The target was a DUF3768 domain-containing protein.

Target sequence: MEITPEQIATIAALNDLARRTMGVTCRTVVTQGIGALDASAQTDIFKLIESFEDFTPDNDPRGEHDAGFLYRDVTGQWHTRWTDDDTRPALSVMWKIDYYDRELEFGSAEPWNPDATTRVLTILLANEY

Starting binder sequence: LRIPTVPPPPRPPAAARRLSEAAGDPREFMRLYREERDPRRAGQQSAEELEEFRTNLRTLREAFA

A model of the two together, with the target as the first chain:
């Protein structure tokens, strides 16, 4: 069953709200790799996810605003895109929102319906995926 | 307001090696991630993929308990 454009827009709005409130409308977890970073790096990552708006047709082809990446360069600066083919980031962080039913037993049948859905925001190193 | 720490999610079985090899290549990793998460593919899960999904949800339920 294809999700309608209106349902996709609703999903994106719900995902934006969950991300911008950092867990008020979702459950948030981190992986061990994120938890092992020093406190300032974790704080940077949380702030950058909260303010993340860099969705494009290439990185978000369905328009759901459901995942993004953060890249740290060798100087310690963070980027939401990595465009230089000659270098690699020193650290790649991924965030993603998954949609489950309220009981956390199956995927949500209605991701656009917050009453039927538990959103889980997971923050992880790309190499942990 | 503590954020629980969980083990990394299980790798998607069909793409696990390709994703691992691409972890240092942002453009290729993003392409592979979006290919693997295509919802049209979700209806073709193997028994192994379903067991990994269920294991991940048990981990999450424990983290939120």
């Amino acid at each position: 069953m294809e999700i309608t454009p209106e349902q996709i827009a609703t999903i994106a709005a719900l995902n934006d709200l969950a991300r911008r409130t950092m867990g008020v409308t979702c459950r948030t977890v981190v992986t061990q790799g994120i938890g092992a970073l020093d406190a300032s790096a974790q704080t940077d990552i949380f702030k950058l996810i909260e303010s993340f708006e860099d969705f494009t047709p290439d990185n978000d082809p369905r328009g759901e605003h459901d995942a993004g990446f953060l890249y740290r360069d060798v100087t310690g600066q963070w980027h939401t895109r990595w465009t230089d083919d000659d270098t690699r980031p020193a650290l790649s962080v991924m965030w993603k929102i998954d949609y489950y039913d309220r009981e956390l037993e199956f995927g949500s049948a209605e991701p656009w319906n917050p009453d039927a859905t538990t959103r889980v925001l997971t923050i992880l190193l790309a190499n942990e995926y | 307001l503590r954020i629980p720490t969980v083990p990394p999610p299980p790798r998607p079985p069909a793409a696990a090696r390709r994703l691992s090899e691409a972890a240092g290549d942002p453009r290729e990793f993003m392409r592979l991630y979006r290919e693997e998460r295509d919802p049209r593919r979700a209806g073709q899960q193997s028994a192994e993929e379903l067991e990994e999904f269920r294991t991940n949800l048990r981990t999450l339920r424990e983290a939120f308990a």

Every gain, loss and unchanged result described here, like every structure, was estimated by computation rather than measured.

The first mutant, T5K+D25Y, left predicted affinity about where it was, and the starting design remained the incumbent, the best so far. In the binder's N-terminal loop, Thr5 had rested against target Thr31 and Gln32, whereas lysine lay against Val30 and Gly35. Just before helix 2, binder Asp25 had formed a salt bridge with target Arg88, which tyrosine replaced with a hydrogen bond and packing. Both swaps appeared to trade one modest interaction for another.

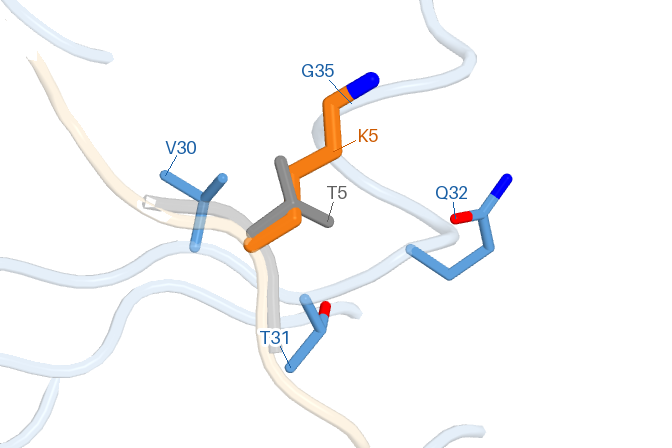
T5K beside target Val30, Thr31, Gln32 and Gly35, with the old side chain gray, the new one orange and target residues blue. The close-ups each come from a single predicted structure, whose polar contacts are dashed; the text goes by what most predictions agree on, which may be fewer bonds.

R11T made no appreciable difference to the modelled interaction and was set aside. Arg11, further along the same loop, had leaned on the target's C-terminal Tyr129. Threonine kept that contact and added a hydrogen bond to the tyrosine's backbone, perhaps worth little because water can satisfy the same groups.

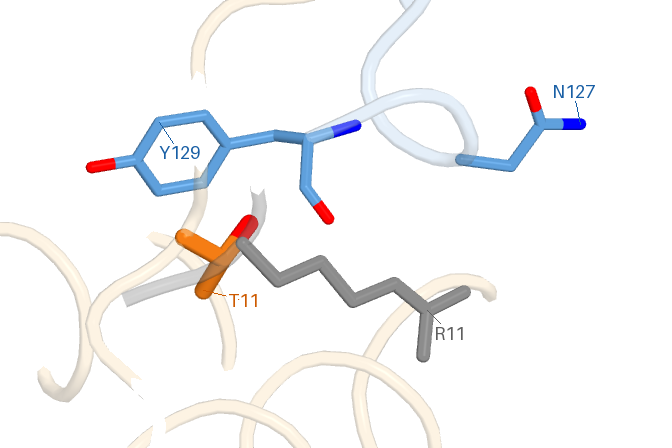
R11T with target Asn127 and Tyr129.

With F29W, predicted affinity fell. Phe29, on binder helix 2, had sat among target Phe69, Ala126 and Tyr129. Tryptophan kept the aromatic partners but lost Ala126, and nearby binder Pro26 came away from target Trp82 and Pro89. The larger ring probably fitted this hydrophobic site poorly and disturbed the seating of the helix.

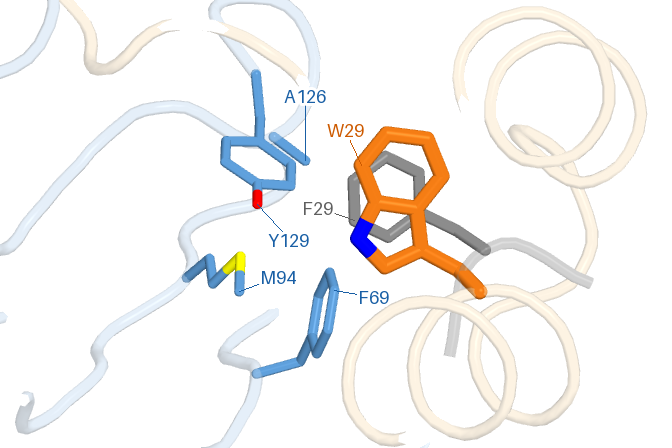
F29W among target Phe69, Met94, Ala126 and Tyr129.

F29Y+L57F was expected to hurt binding severely. One swap added a hydroxyl to binder Phe29; the other enlarged Leu57 on helix 3, which had touched target Tyr100, Leu104 and Glu105. The mutant could not be placed reliably on the target, so its contacts were unknown, and neither swap could be singled out.

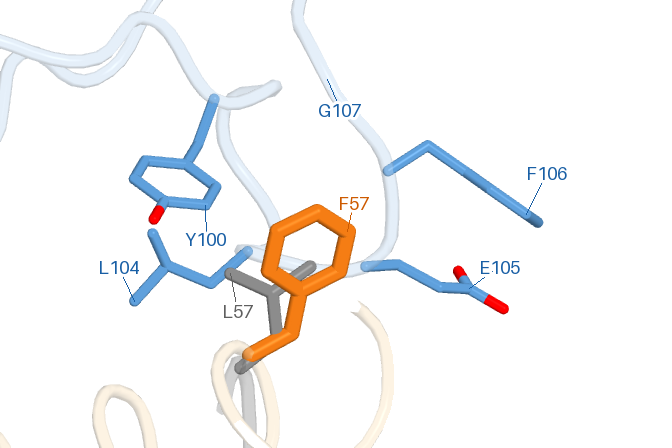
L57F with target Tyr100, Leu104, Glu105, Phe106 and Gly107.

The modelled interaction got weaker with I3E. Near the binder's N terminus, Ile3 had covered target Thr28, Val29, Val30 and Phe46. Glutamate retained Thr28 and Phe46 but lost the valines. A carboxylate is costly to strip of water, and this largely nonpolar patch presumably offered little in return.

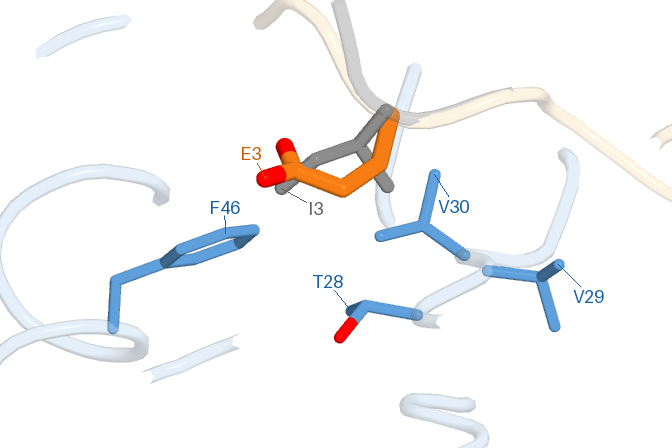
I3E against target Thr28, Val29, Val30 and Phe46.

Predicted affinity dropped sharply for V6I+L60V. At binder position 6, isoleucine preserved valine's contact with target Val29 and its backbone hydrogen bond to Val30, while also engaging Thr31 and the backbone of Gln32. On helix 3, Leu60 had spanned target Val29, Tyr100 and Val120, but the shorter valine reached only Val120. An underfilled hydrophobic site seemed the likelier cause, although the swaps were not tested separately.

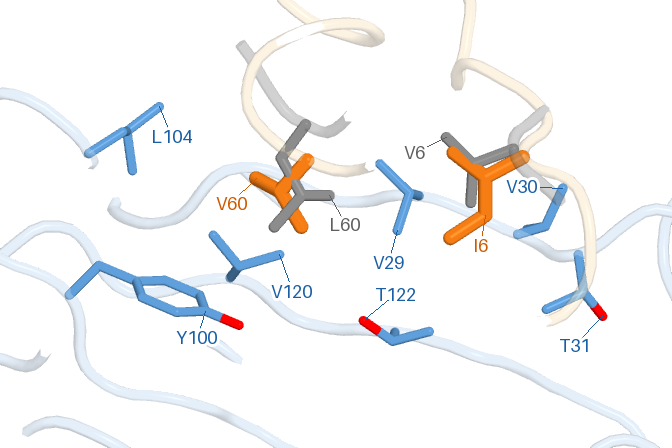
V6I+L60V with target Val29, Val30, Thr31, Tyr100, Leu104, Val120 and Thr122.

L19F raised predicted affinity and became the incumbent. On binder helix 1, leucine and phenylalanine alike met target Tyr129, but an aromatic ring may have offered the tyrosine a broader surface. Binder Glu36 also gained packing and a hydrogen bond with Tyr129, although that bond had appeared in neutral mutants too.

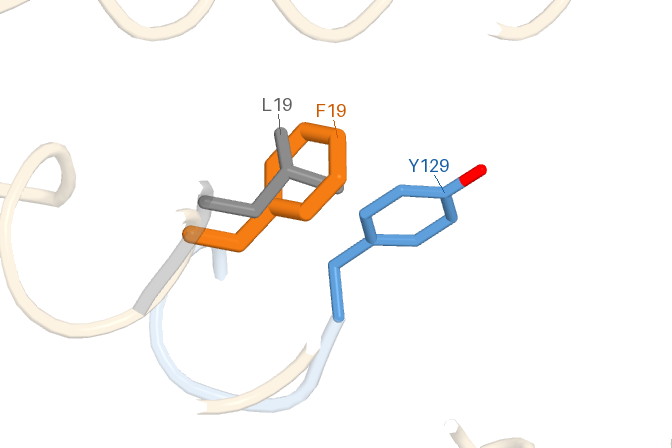
L19F beside target Tyr129.

R27P+L60T made the modelled interaction far weaker. Binder Arg27, early in helix 2, had formed a salt bridge with target Asp85, whereas proline only grazed Trp82. Threonine at binder position 60 kept target Val120 but gave up Val29 and Tyr100, as valine had, and neighbouring binder Phe64 lost target Leu104 and Val120. Either swap could have contributed, but a short, branched residue at 60 had again accompanied a large loss.

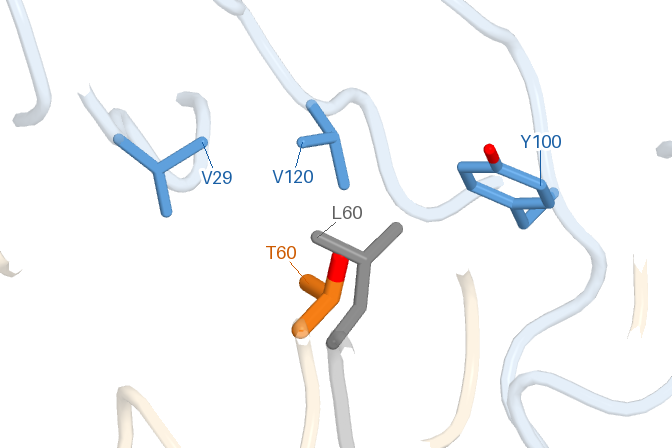
L60T with target Val29, Tyr100 and Val120.

For L60S+R61K, predicted affinity fell steeply. Small, polar serine held none of the hydrophobic partners of binder Leu60. Next to it, Arg61 had lain against target Leu104 and hydrogen-bonded to its backbone; lysine kept the positive charge but found no lasting partner. Together the swaps seemed to loosen this end of helix 3 from the target.

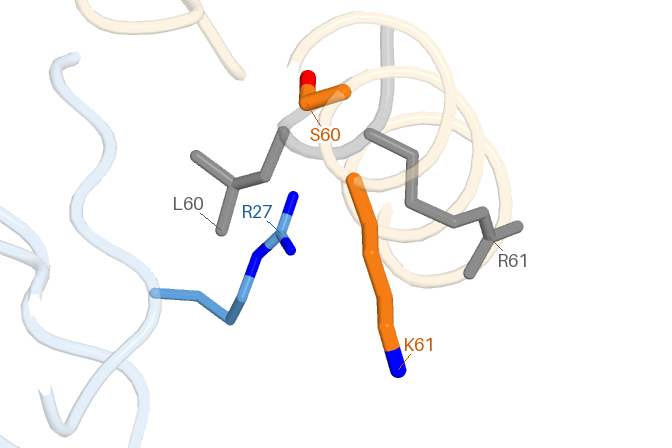
L60S+R61K with target Arg27, the old binder superimposed on the new pose.

V6I+P39R was expected to help binding, and both swaps joined L19F in the incumbent. Binder Ile6 had the same partners as the valine it replaced, target Val29 and Thr31 and the backbones of Val30 and Gln32. In helix 2, Pro39 had touched target Arg62, while arginine made no persistent contact. Nearby, binder Arg41 gained a salt bridge with target Glu64, though it also approached the like-charged Arg62. Removing proline may have let the helix settle differently, or isoleucine may have filled its space better. Either way, V6I now looked less likely to have caused the large loss with L60V.

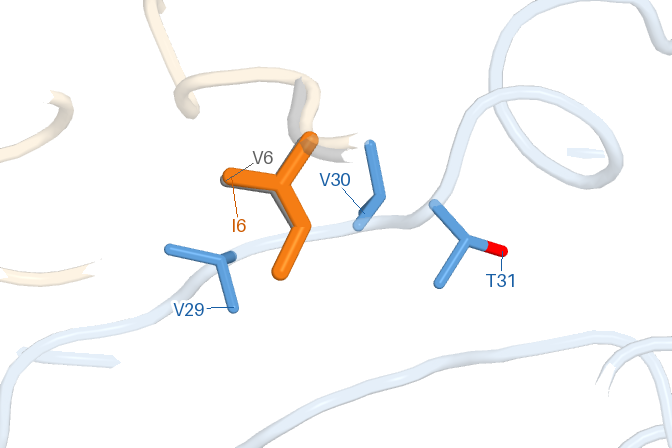
V6I against target Val29, Val30 and Thr31.

E52A was essentially neutral for predicted affinity and was not adopted. Neither glutamate nor alanine at this helix 3 position held a steady contact with the target. Contacts shifted elsewhere, including a new salt bridge between binder Asp38 and target Arg62, with no net benefit.

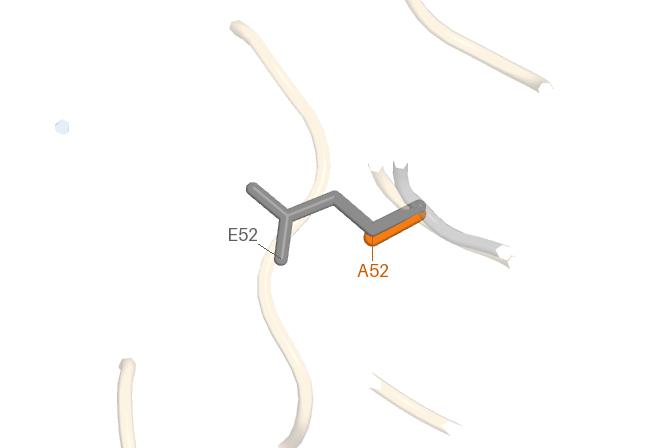
E52A, with no target residue near enough to be drawn.

The modelled interaction weakened with F29V+E36A. Valine at binder position 29 still touched target Phe69 and Tyr129 and exchanged Ala126 for Met94, but it had no ring to set against its aromatic neighbours. Further along helix 2, alanine removed the hydrogen bond from Glu36 to target Tyr129 and most of its packing. Binder Phe19 also lost Tyr129, suggesting that the swaps together loosened the cluster around that tyrosine.

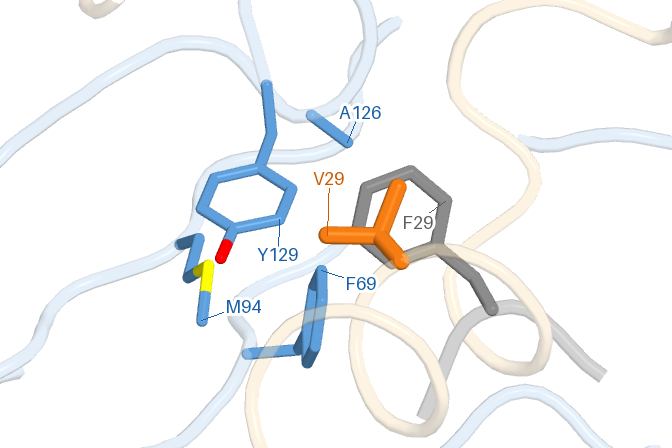
F29V among target Phe69, Met94, Ala126 and Tyr129.

With R11Q+E52A, predicted affinity rose, and both swaps entered the incumbent. Binder Gln11 kept arginine's packing against target Tyr129 and added a hydrogen bond to it, while Ala52 stayed out of contact. Elsewhere, binder Arg40 gained a salt bridge with target Asp98. Because E52A alone had been neutral in the same background, the gain pointed to R11Q, by itself or in combination. The new hydrogen bond was an incomplete explanation, since position 11 had also bonded to Tyr129 in neutral mutants.

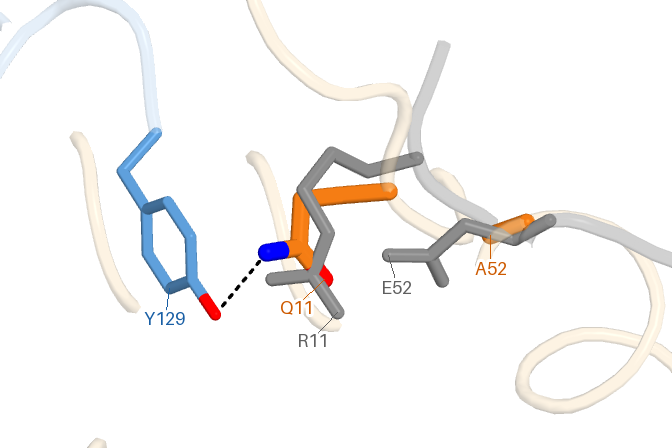
R11Q+E52A with target Tyr129.

F29L was expected to hurt binding. In the incumbent, binder Phe29 contacted target Phe69, Met94, Ala126 and Tyr129. Leucine kept all but Met94, and binder Pro26 lost target Trp82. Hydrophobic character alone seemed insufficient at a site that apparently suited the size and flatness of a phenyl ring.

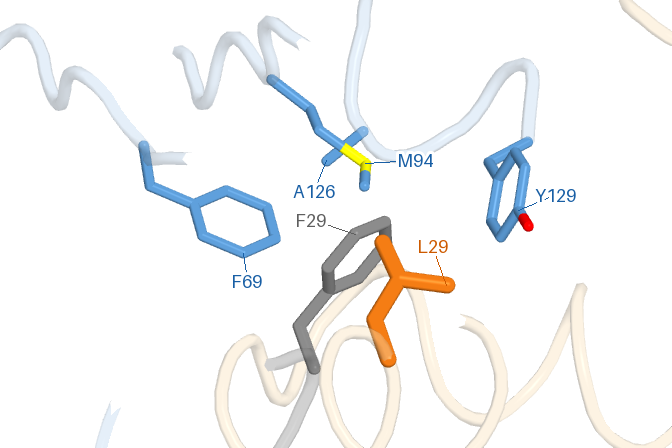
F29L with target Phe69, Met94, Ala126 and Tyr129.

R61P+F64A brought a large fall in predicted affinity. Near the end of helix 3, binder Phe64 had covered target Arg27, Val29, Leu104 and Val120, while Arg61 had bonded to the backbone of target Leu104. Neither replacement maintained a contact, and binder Leu60 lost target Tyr100. Alanine removed a large nonpolar surface and proline may have distorted the helix, but their shares could not be separated.

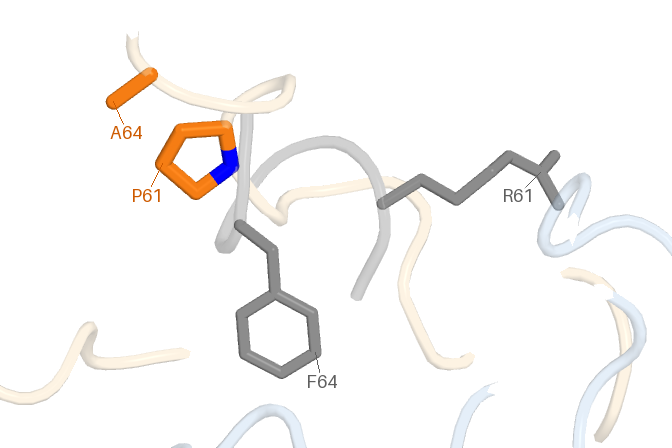
R61P+F64A, the old binder superimposed on the new pose, with no target residue near enough to be drawn.

L57A left the modelled interaction about as strong as before, and the incumbent stood. Binder Leu57 had touched target Tyr100, Leu104, Glu105 and Phe106, of which alanine kept only Tyr100. New contacts from binder Phe53 to target Gly107 and from binder Arg54 to target Phe106 may have compensated. An extensively packed side chain was thus not necessarily an essential one.

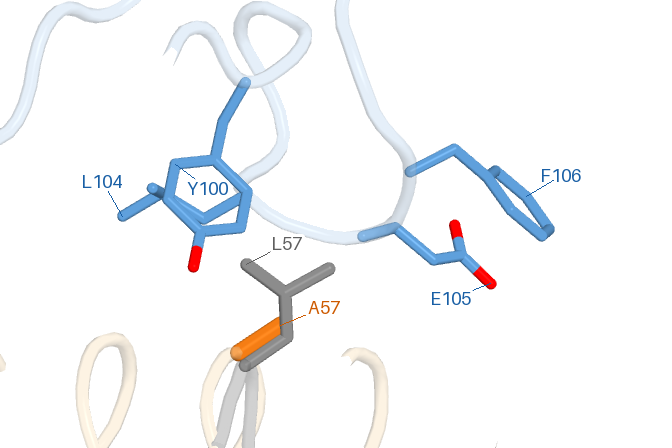
L57A beside target Tyr100, Leu104, Glu105 and Phe106.

Predicted affinity declined with F29Q+R41L. Polar glutamine at binder position 29 retained only target Phe69 from the hydrophobic site. Binder Arg41 had touched the target's Ile3 and paired with its Glu64, whereas leucine merely brushed Arg62. The salt bridges from binder Arg37 to target Asp98 and from binder Asp38 to target Arg62 also disappeared. The result agreed with the other replacements of Phe29, though the lost charge pairs could have contributed.

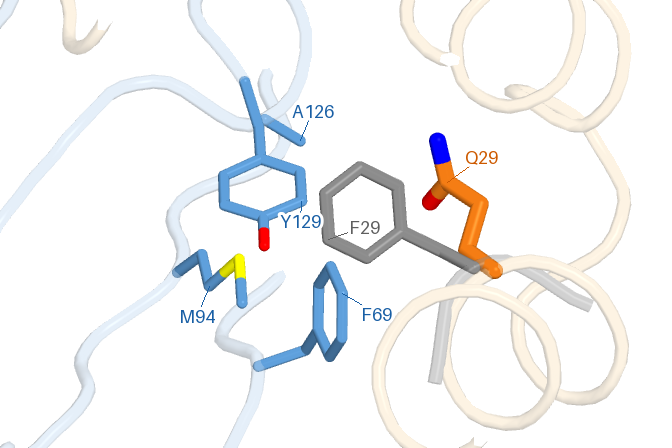
F29Q among target Phe69, Met94, Ala126 and Tyr129.

Q11L+R41E had little effect on predicted affinity and was not kept. Leucine at binder position 11 still lay against target Tyr129 but lacked glutamine's hydrogen bond. Reversing the charge at binder position 41 exchanged a salt bridge with target Glu64 for one with Arg62, and put the glutamate near the like-charged Glu64 and Asp66. This mixed patch seemed to offer either sign both attraction and repulsion. Unless the swaps offset each other, the Gln11 hydrogen bond was dispensable.

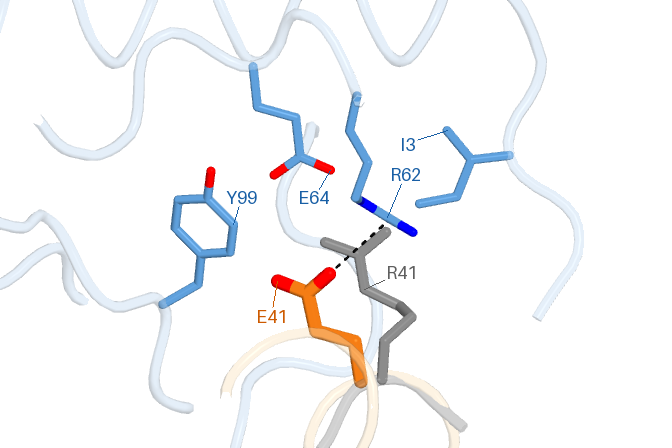
R41E with target Ile3, Arg62, Glu64 and Tyr99.

The best design overall carried V6I+R11Q+L19F+P39R+E52A. Its predicted affinity was far above that of the starting binder, and its interface was modelled with confidence.

Final binder sequence: LRIPTIPPPPQPPAAARRFSEAAGDPREFMRLYREERDRRRAGQQSAEELEAFRTNLRTLREAFA

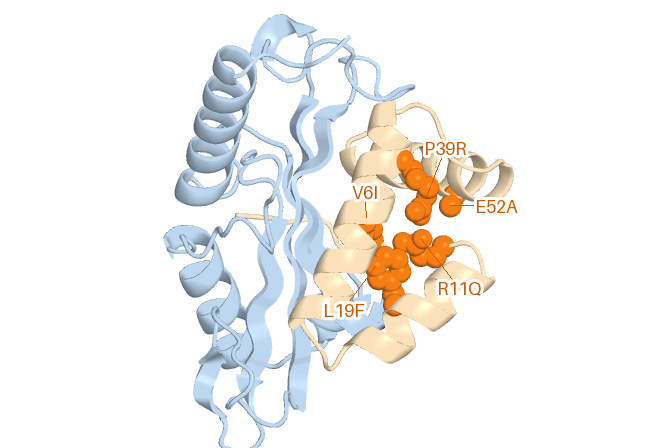
The whole final complex, with the target pale blue, the binder pale orange and the side chains that differ from the start as orange spheres.

The predictions favored a binder that filled two hydrophobic regions closely. Around target Phe69 and Tyr129, they preferred phenylalanine at binder position 29, where every mutant with a larger, smaller or more polar residue fared worse, and phenylalanine over leucine at 19. Around target Val29, Tyr100, Leu104 and Val120, they favored keeping binder Leu60 and Phe64, with Arg61 bonded to the target backbone, although that evidence came entirely from paired swaps. In the binder's N-terminal loop, they preferred nonpolar isoleucine to glutamate at 3, and accommodated valine or isoleucine at 6, where the backbone paired with the target's.

The favored design also set binder Arg34, Arg37 and Arg40 against the acidic patch of target Asp60, Asp66 and Asp98, and binder Tyr33 and Glu36 against target Tyr129, though none of these was tested alone. Glutamine at binder position 11 and arginine in place of proline at 39 accompanied gains, while positions 5, 11, 25, 41 and 52 tolerated some variation and 57 accepted alanine. The changes to avoid, by these predictions, were replacing Phe29, putting an acid at 3, shortening Leu60, and stripping the end of helix 3 of Arg61 and Phe64.